Binder variants against a cyclophilin TM1367-like domain-containing protein

The target is a bacterial cyclophilin TM1367-like domain-containing protein.

Target sequence: MSGNKIIIAAADITLEAELNGSETAKQIFDILPVEGRASVWGEEIYFEIPLQLAAESDARAEVNVGELGYWPTGSAFCIFFGPTPVSTGDKPQAYSPVNVFGQVVGDAKQLLAVADQTVVRVMPA

Starting minibinder sequence: RNYLVKLVVRGKEYEVEFNEKELRKIRKDESKYAEKNGWTFTDYGDELVFIAKNGVEFHFFVKEL

This is the structural model for those sequences.
């Protein structure tokens, strides 16, 4: 599916992201809008969504800044913007493998300003 | 050998299995992160506790499978 863009809003921050062609991306788009309270874990924000998916065959723990991941363990929408407590270096690292389903357009590190428990909303662009 | 880790944070529970090599690496990285970022780290043996600078507590309960 081409042109699938979403808006991620938290506090006064608004980011665009592009979803990829994965099955996870399609399933997430179909349940938008979603919202939850941010759990902050290093330079990662995650929140639960009402979607239970298994890990895809290409799920991975090491991801890139700005990538969006679905964490099967917590049924969570994850936004990675830098190192986490389990990162070895500067790359984001999930606690366990995630399905990468999209990418923030622009500067994902704006999310450094988001406090724990801030409401995060995600909607079609 | 495999280990079950139960992470508890803000009353929510998550379970992850790691083999010994993965668990050793994760604990090493977490310890270094805590030191670098001023998090409190306490090792009670079968339980590890991190307290982030914002006060959020992460409890990891470890069990060999």
């Amino acid at each position: 599916m081409s042109g699938n863009k979403i808006i991620i809003a938290a506090a006064d921050i608004t980011l665009e992201a592009e979803l990829n062609g994965s099955e996870t991306a399609k399933q997430i788009f179909d349940i938008l809008p979603v919202e939850g309270r941010a759990s902050v874990w290093g330079e990662e924000i995650y929140f639960e969504i009402p979607l239970q998916l298994a890990a895809e065959s290409d799920a991975r723990a090491e991801v890139n800044v700005g990538e969006l991941g679905y964490w099967p363990t917590g049924s969570a929408f994850c936004i990675f913007f830098g190192p986490t407590p389990v990162s070895t270096g500067d790359k984001p690292q999930a606690y366990s493998p995630v399905n990468v389903f999209g990418q923030v357009v622009g500067d994902a590190k704006q999310l450094l300003a988001v406090a724990d428990q801030t409401v995060v909303r995600v909607m079609p662009a | 050998r495999n280990y079950l880790v139960k992470l508890v944070v803000r009353g929510k529970e998550y379970e992850v299995e790691f083999n010994e090599k993965e668990l050793r690496k994760i604990r090493k990285d977490e310890s270094k992160y805590a030191e670098k970022n001023g998090w409190t780290f306490t090792d009670y043996g079968d339980e590890l506790v991190f307290i982030a600078k914002n006060g959020v507590e992460f409890h990891f309960f470890v069990k060999e499978l």

All structures here are models, so every effect on binding is computed rather than measured.

What happens with Arg10Asn, in a loop of the binder? The variant is predicted to bind much worse than the start. Arg10 forms a salt bridge with target Asp116 and rests against target Gln117, whereas asparagine only hydrogen-bonds to Asp116. The lost charge and reach probably account for the drop, and Arg10 stays.

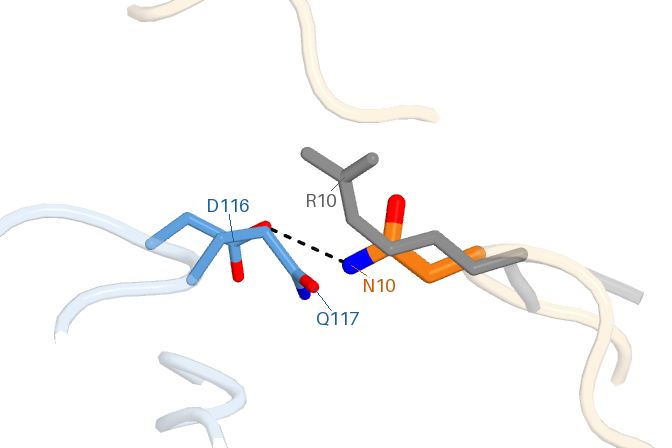
Arg10Asn beside target Asp116 and Gln117, with the old side chain in gray, the new one in orange and target residues in blue. Each close-up shows one of several predicted models, with close polar atoms joined by dashes; only those that persist from model to model count as bonds in the text.

How does Asp29Ala, in the binder's helix, fare? It is predicted to be beneficial and gives the best design so far. Aspartate touches target Val86 and Thr88 and hydrogen-bonds to the latter, while alanine keeps only the Val86 contact. Holding a charge against nonpolar Val86 may cost more than the hydrogen bond returns.

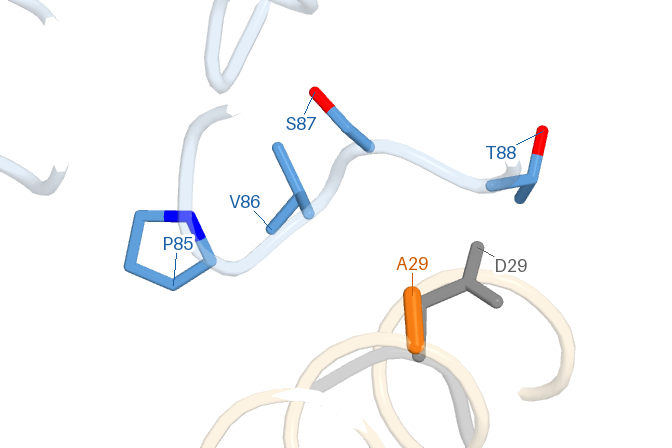
Asp29Ala with target Pro85, Val86, Ser87 and Thr88.

What does Glu15Thr do in the binder's second strand? The change is predicted to be neutral and is not kept. Either side chain only grazes target Thr73, so there seems little to gain or lose.

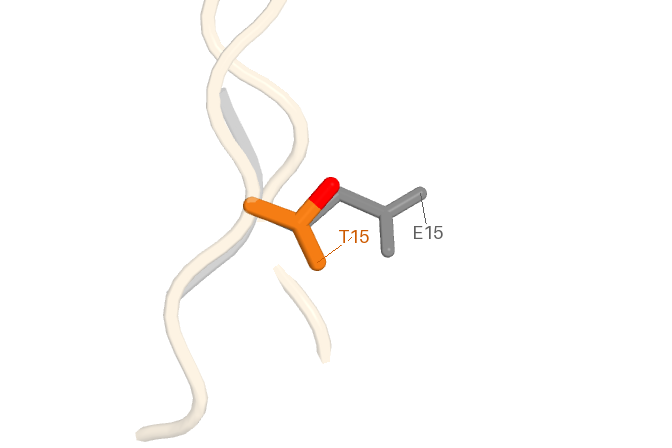
Glu15Thr, with no target residue near enough to draw.

What about Ala29Val, back in the helix? This variant is predicted to bind much worse. Alanine sits against target Val86, but with valine the binder cannot be placed reliably on the target. A branched side chain may crowd the target loop or unsettle the helix, though there are no dependable contacts to confirm either. Ala29 remains.

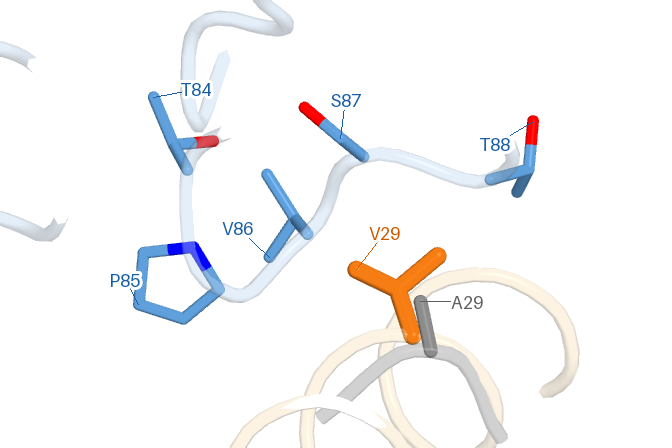
Ala29Val laid onto the earlier design's pose, beside target Thr84 through Thr88.

How does the binder's first strand take Val5Leu? The change is predicted to be strongly deleterious and is dropped. Valine and leucine both just brush target Tyr95, so the contacts do not explain the loss.

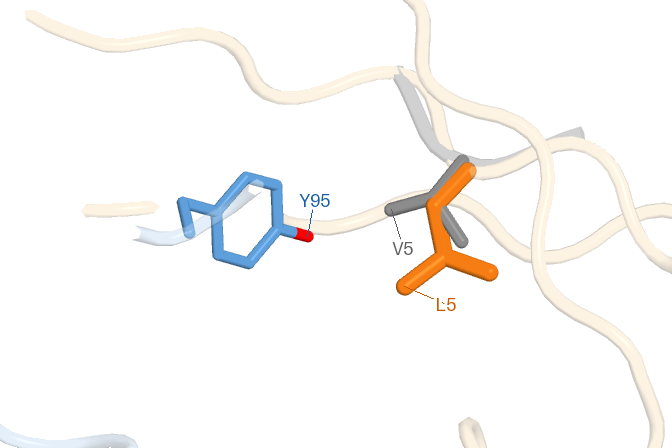
Val5Leu near target Tyr95.

And Val5Met, at the same position? It too is predicted to bind much worse. Methionine reaches target Tyr95 more fully than valine does, but binder Tyr14 loses contact with target Thr73, and binder Phe50 with target Trp41. The longer side chain may disturb the fit of its neighbors, and Val5 is retained.

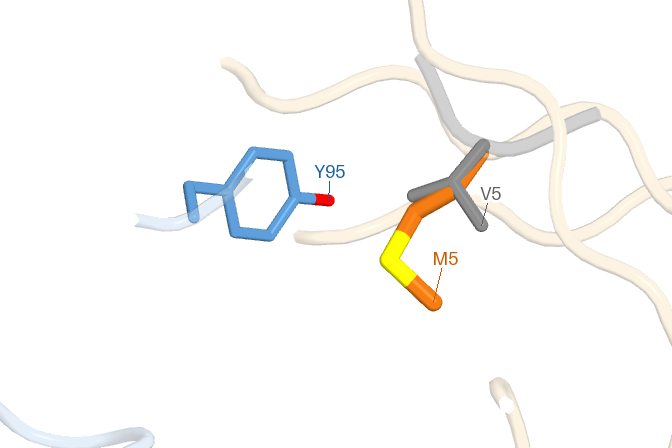
Val5Met near target Tyr95.

What follows from Phe60Gln, in the binder's fifth strand? The variant is predicted to bind much better and becomes the best design so far. Phenylalanine lies against target Trp41 and Tyr95; glutamine leaves Trp41 but stays against Tyr95 and hydrogen-bonds to it. Binder Leu7 now meets Tyr95 and binder Glu30 meets target Pro85, although binder Phe50 also parts from Trp41. A slimmer, polar side chain plausibly satisfies the tyrosine while letting nearby residues settle closer.

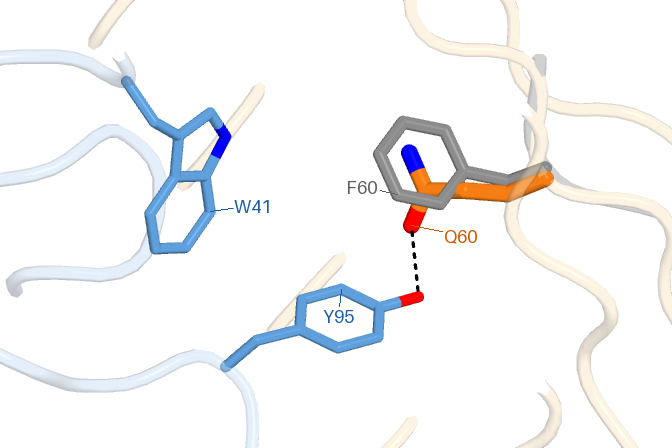
Phe60Gln with target Trp41 and Tyr95.

What is the effect of Leu7Tyr, in the first strand? It is predicted to be strongly deleterious. Like leucine, tyrosine contacts target Tyr95, and it adds a hydrogen bond to target Trp41, but binder Glu30 no longer nestles against target Pro85. The larger ring may shift the binder enough to outweigh the new bond. Leu7 stays.

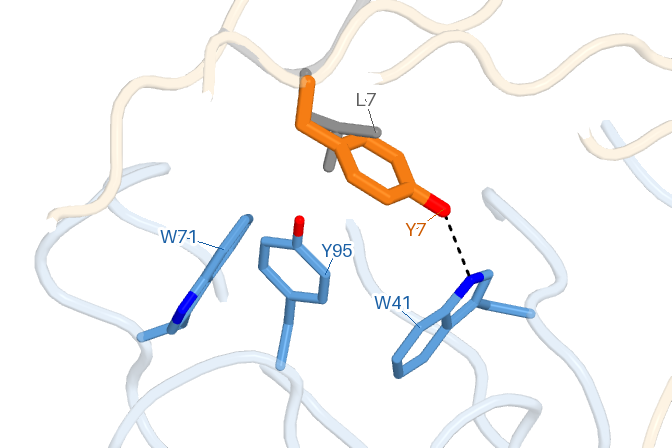
Leu7Tyr among target Trp41, Trp71 and Tyr95.

How does Phe50Leu, in the binder's fourth strand, compare? It is predicted to bind better and is carried forward with Asp29Ala + Phe60Gln. Both side chains lean on target Pro85, so the contacts give no clear reason. Leucine may simply fit that space more comfortably than a rigid ring.

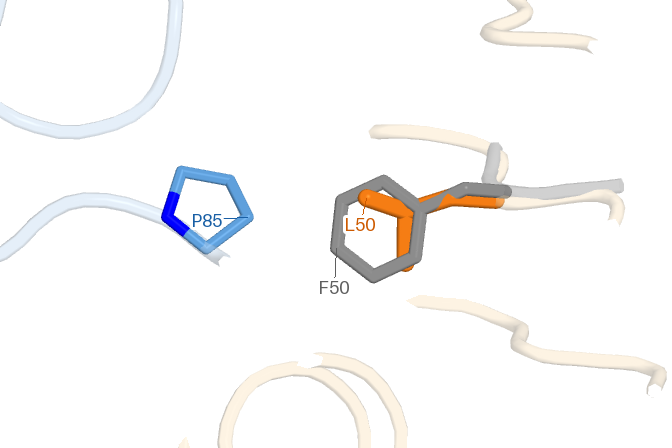
Phe50Leu beside target Pro85.

What comes of Glu15Leu, in the second strand? Predicted binding is about the same, so Glu15 remains. Leucine, like glutamate and threonine, scarcely reaches target Thr73, which suggests that this side chain lies outside the working interface.

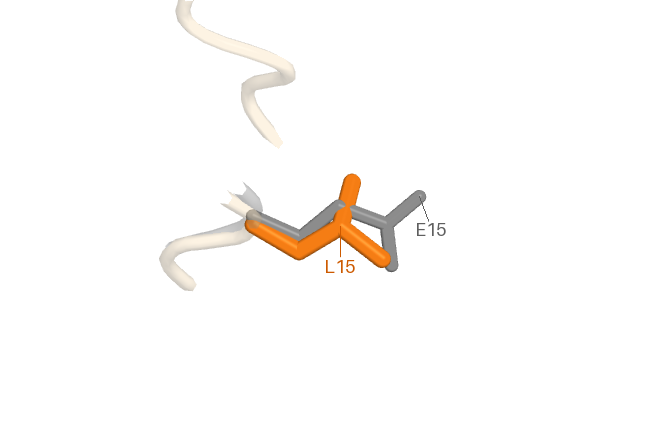
Glu15Leu, with no target residue close enough to show.

How does the helix respond to Tyr33His? The variant is predicted to bind much worse and is set aside. Tyrosine lies along target Pro83, Thr84 and Pro85, while histidine leaves the modeled binding position uncertain. Aromatic rings stack well on proline, and the smaller, more polar histidine probably covers this loop poorly.

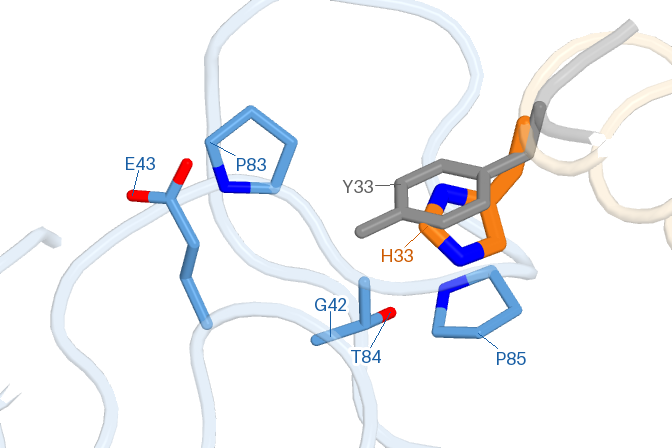
Tyr33His laid onto the earlier design's pose, with target Gly42, Glu43, Pro83, Thr84 and Pro85.

What does Trp39Val do in a binder loop? It is predicted to be neutral and is not adopted. Tryptophan touches target Pro85, whereas valine makes no lasting contact with the target, and binder Tyr33 slips off target Pro83. These particular contacts appear to contribute little.

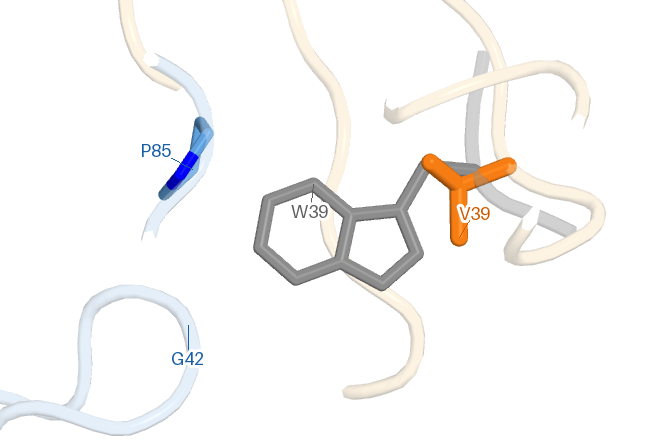
Trp39Val near target Gly42 and Pro85.

What about Ile26Met, in the helix? The variant is predicted to bind about as well as the best design so far, which keeps Ile26. Methionine preserves the contact with target Val86 and also reaches target Tyr95. The cost of ordering a more flexible side chain may cancel that gain.

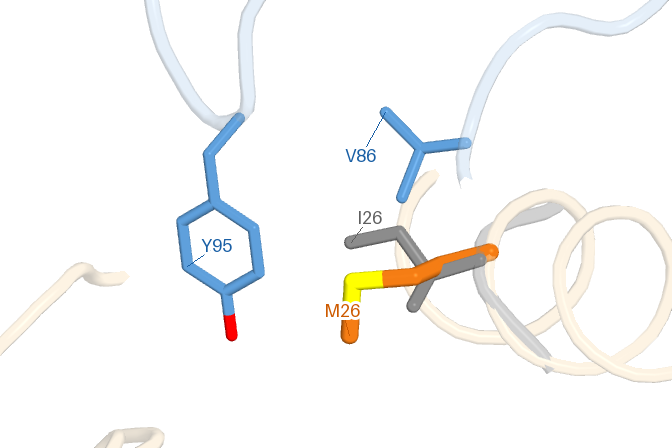
Ile26Met with target Val86 and Tyr95.

How does Phe58Leu, in the fifth strand, turn out? It is predicted to be deleterious, and Phe58 stays. Both residues touch target Trp41, though leucine probably offers the indole ring a less suitable surface. Binder Arg10 also moves, leaving target Gln117 to lie against target Ser39 and hydrogen-bond to target Tyr46 and the backbone of target Val40. Either difference could contribute to the loss.

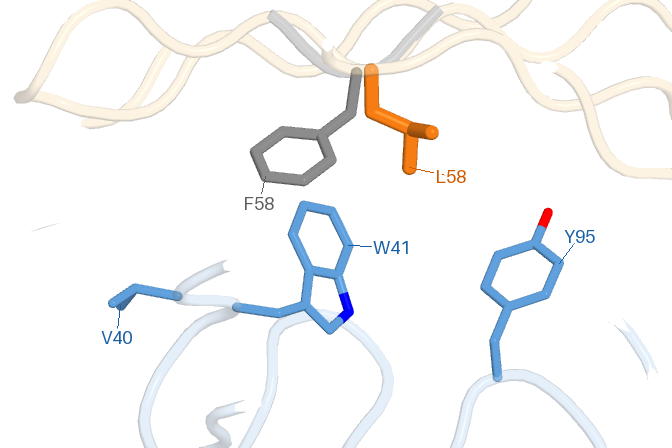
Phe58Leu with target Val40, Trp41 and Tyr95.

What happens with Val5Arg, in the first strand? The variant is predicted to bind worse and is not kept. Where valine hardly meets target Tyr95, arginine lies against it and forms a hydrogen bond, but binder Tyr33 loses target Pro83. Since leucine and methionine also fall short, a compact, beta-branched residue may be what suits this strand.

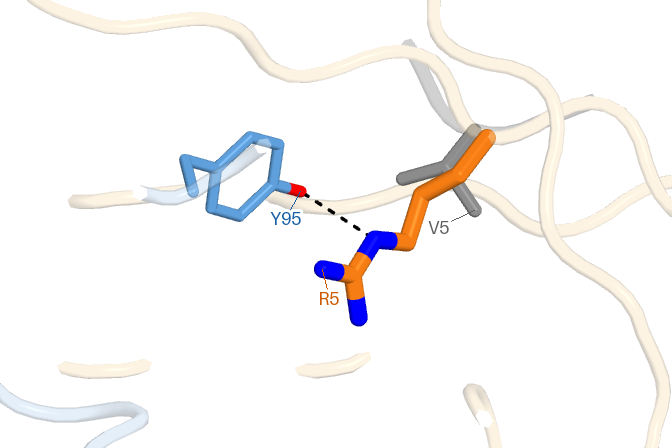
Val5Arg near target Tyr95.

Where does Gln60Leu, in the fifth strand, lead? It is predicted to bind worse, so Gln60 remains. Leucine still touches target Tyr95 but cannot supply glutamine's hydrogen bond. Around that tyrosine, binder Ile26 gains a contact, binder Glu30 gains a hydrogen bond and binder Val16 loses its contact. With phenylalanine also behind glutamine, a polar partner for Tyr95 seems to matter at this position.

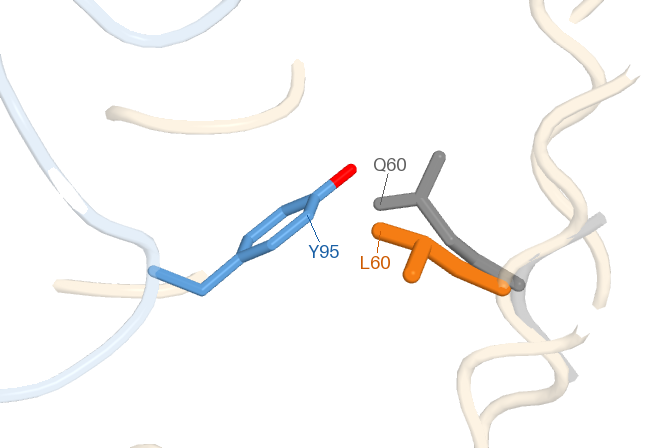
Gln60Leu beside target Tyr95.

How does Tyr33Met fare in the helix? The change is predicted to be strongly deleterious and is discarded. Tyrosine spans target Pro83 through Pro85, but methionine yields no trustworthy model of the complex. Together with the histidine result, this suggests that neither a smaller ring nor a flexible nonpolar chain replaces tyrosine's broad face.

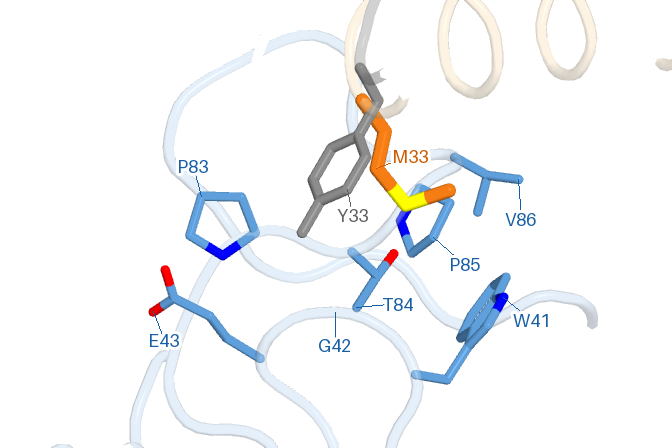
Tyr33Met laid onto the earlier design's pose, with target Trp41 through Glu43 and Pro83 through Val86.

What is the effect of Leu50Arg, in the fourth strand? The variant is predicted to bind worse, and Leu50 stays. Leucine rests on target Pro85, while arginine finds no stable partner on the target. Binder Tyr33 also loses target Pro83, and binder Gln60 no longer sits snugly against target Tyr95. A long, charged side chain is probably a poor match for the nonpolar proline.

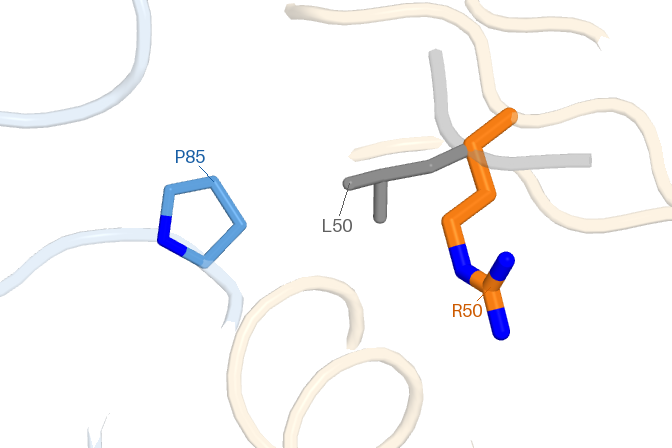
Leu50Arg beside target Pro85.

Which design is best overall? It is Asp29Ala + Phe50Leu + Phe60Gln, which is predicted to bind much better than the start and has a confidently modeled interface.

Final sequence: RNYLVKLVVRGKEYEVEFNEKELRKIRKAESKYAEKNGWTFTDYGDELVLIAKNGVEFHQFVKEL

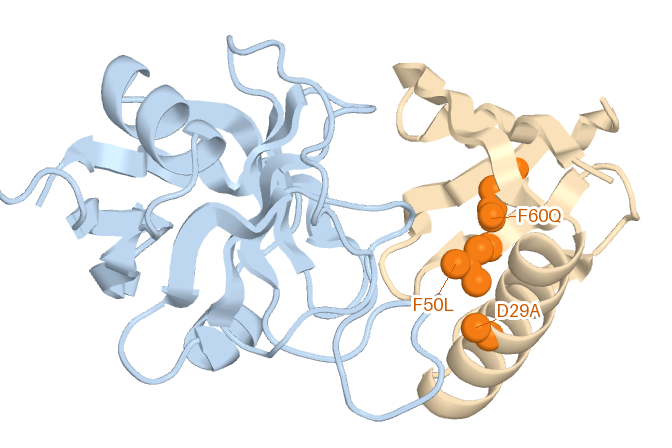
The whole final complex, with the target in pale blue, the binder in pale orange and the side chains that differ from the start as orange spheres.

What does this target want from a binder? Along the target loop from Pro83 to Val86, the predictions favor a close, largely nonpolar fit: tyrosine at binder position 33, a small alanine at 29 and leucine at 50. Binder Ile26 also lines this loop, and binder Glu30 makes a backbone hydrogen bond to target Pro85. Around target Tyr95 they favor a hydrogen-bonding glutamine at 60 and leucine at 7, alongside binder Val16 and Phe18. Phenylalanine is preferred at 58, against target Trp41, and arginine at 10, opposite target Asp116. Binder Lys12 pairs with target Glu48 and binder Tyr14 covers target Trp71, Thr73 and Gly74, though no variant tests either.

The predictions disfavor larger residues at binder positions 5 and 7, valine at 29, arginine at 50, nonpolar residues at 60, and the tested replacements for Arg10, Tyr33 and Phe58. Positions 15, 26 and 39 tolerate the changes tried. An added contact or hydrogen bond does not by itself improve predicted binding, so each side chain is best judged by how the whole interface fits around it.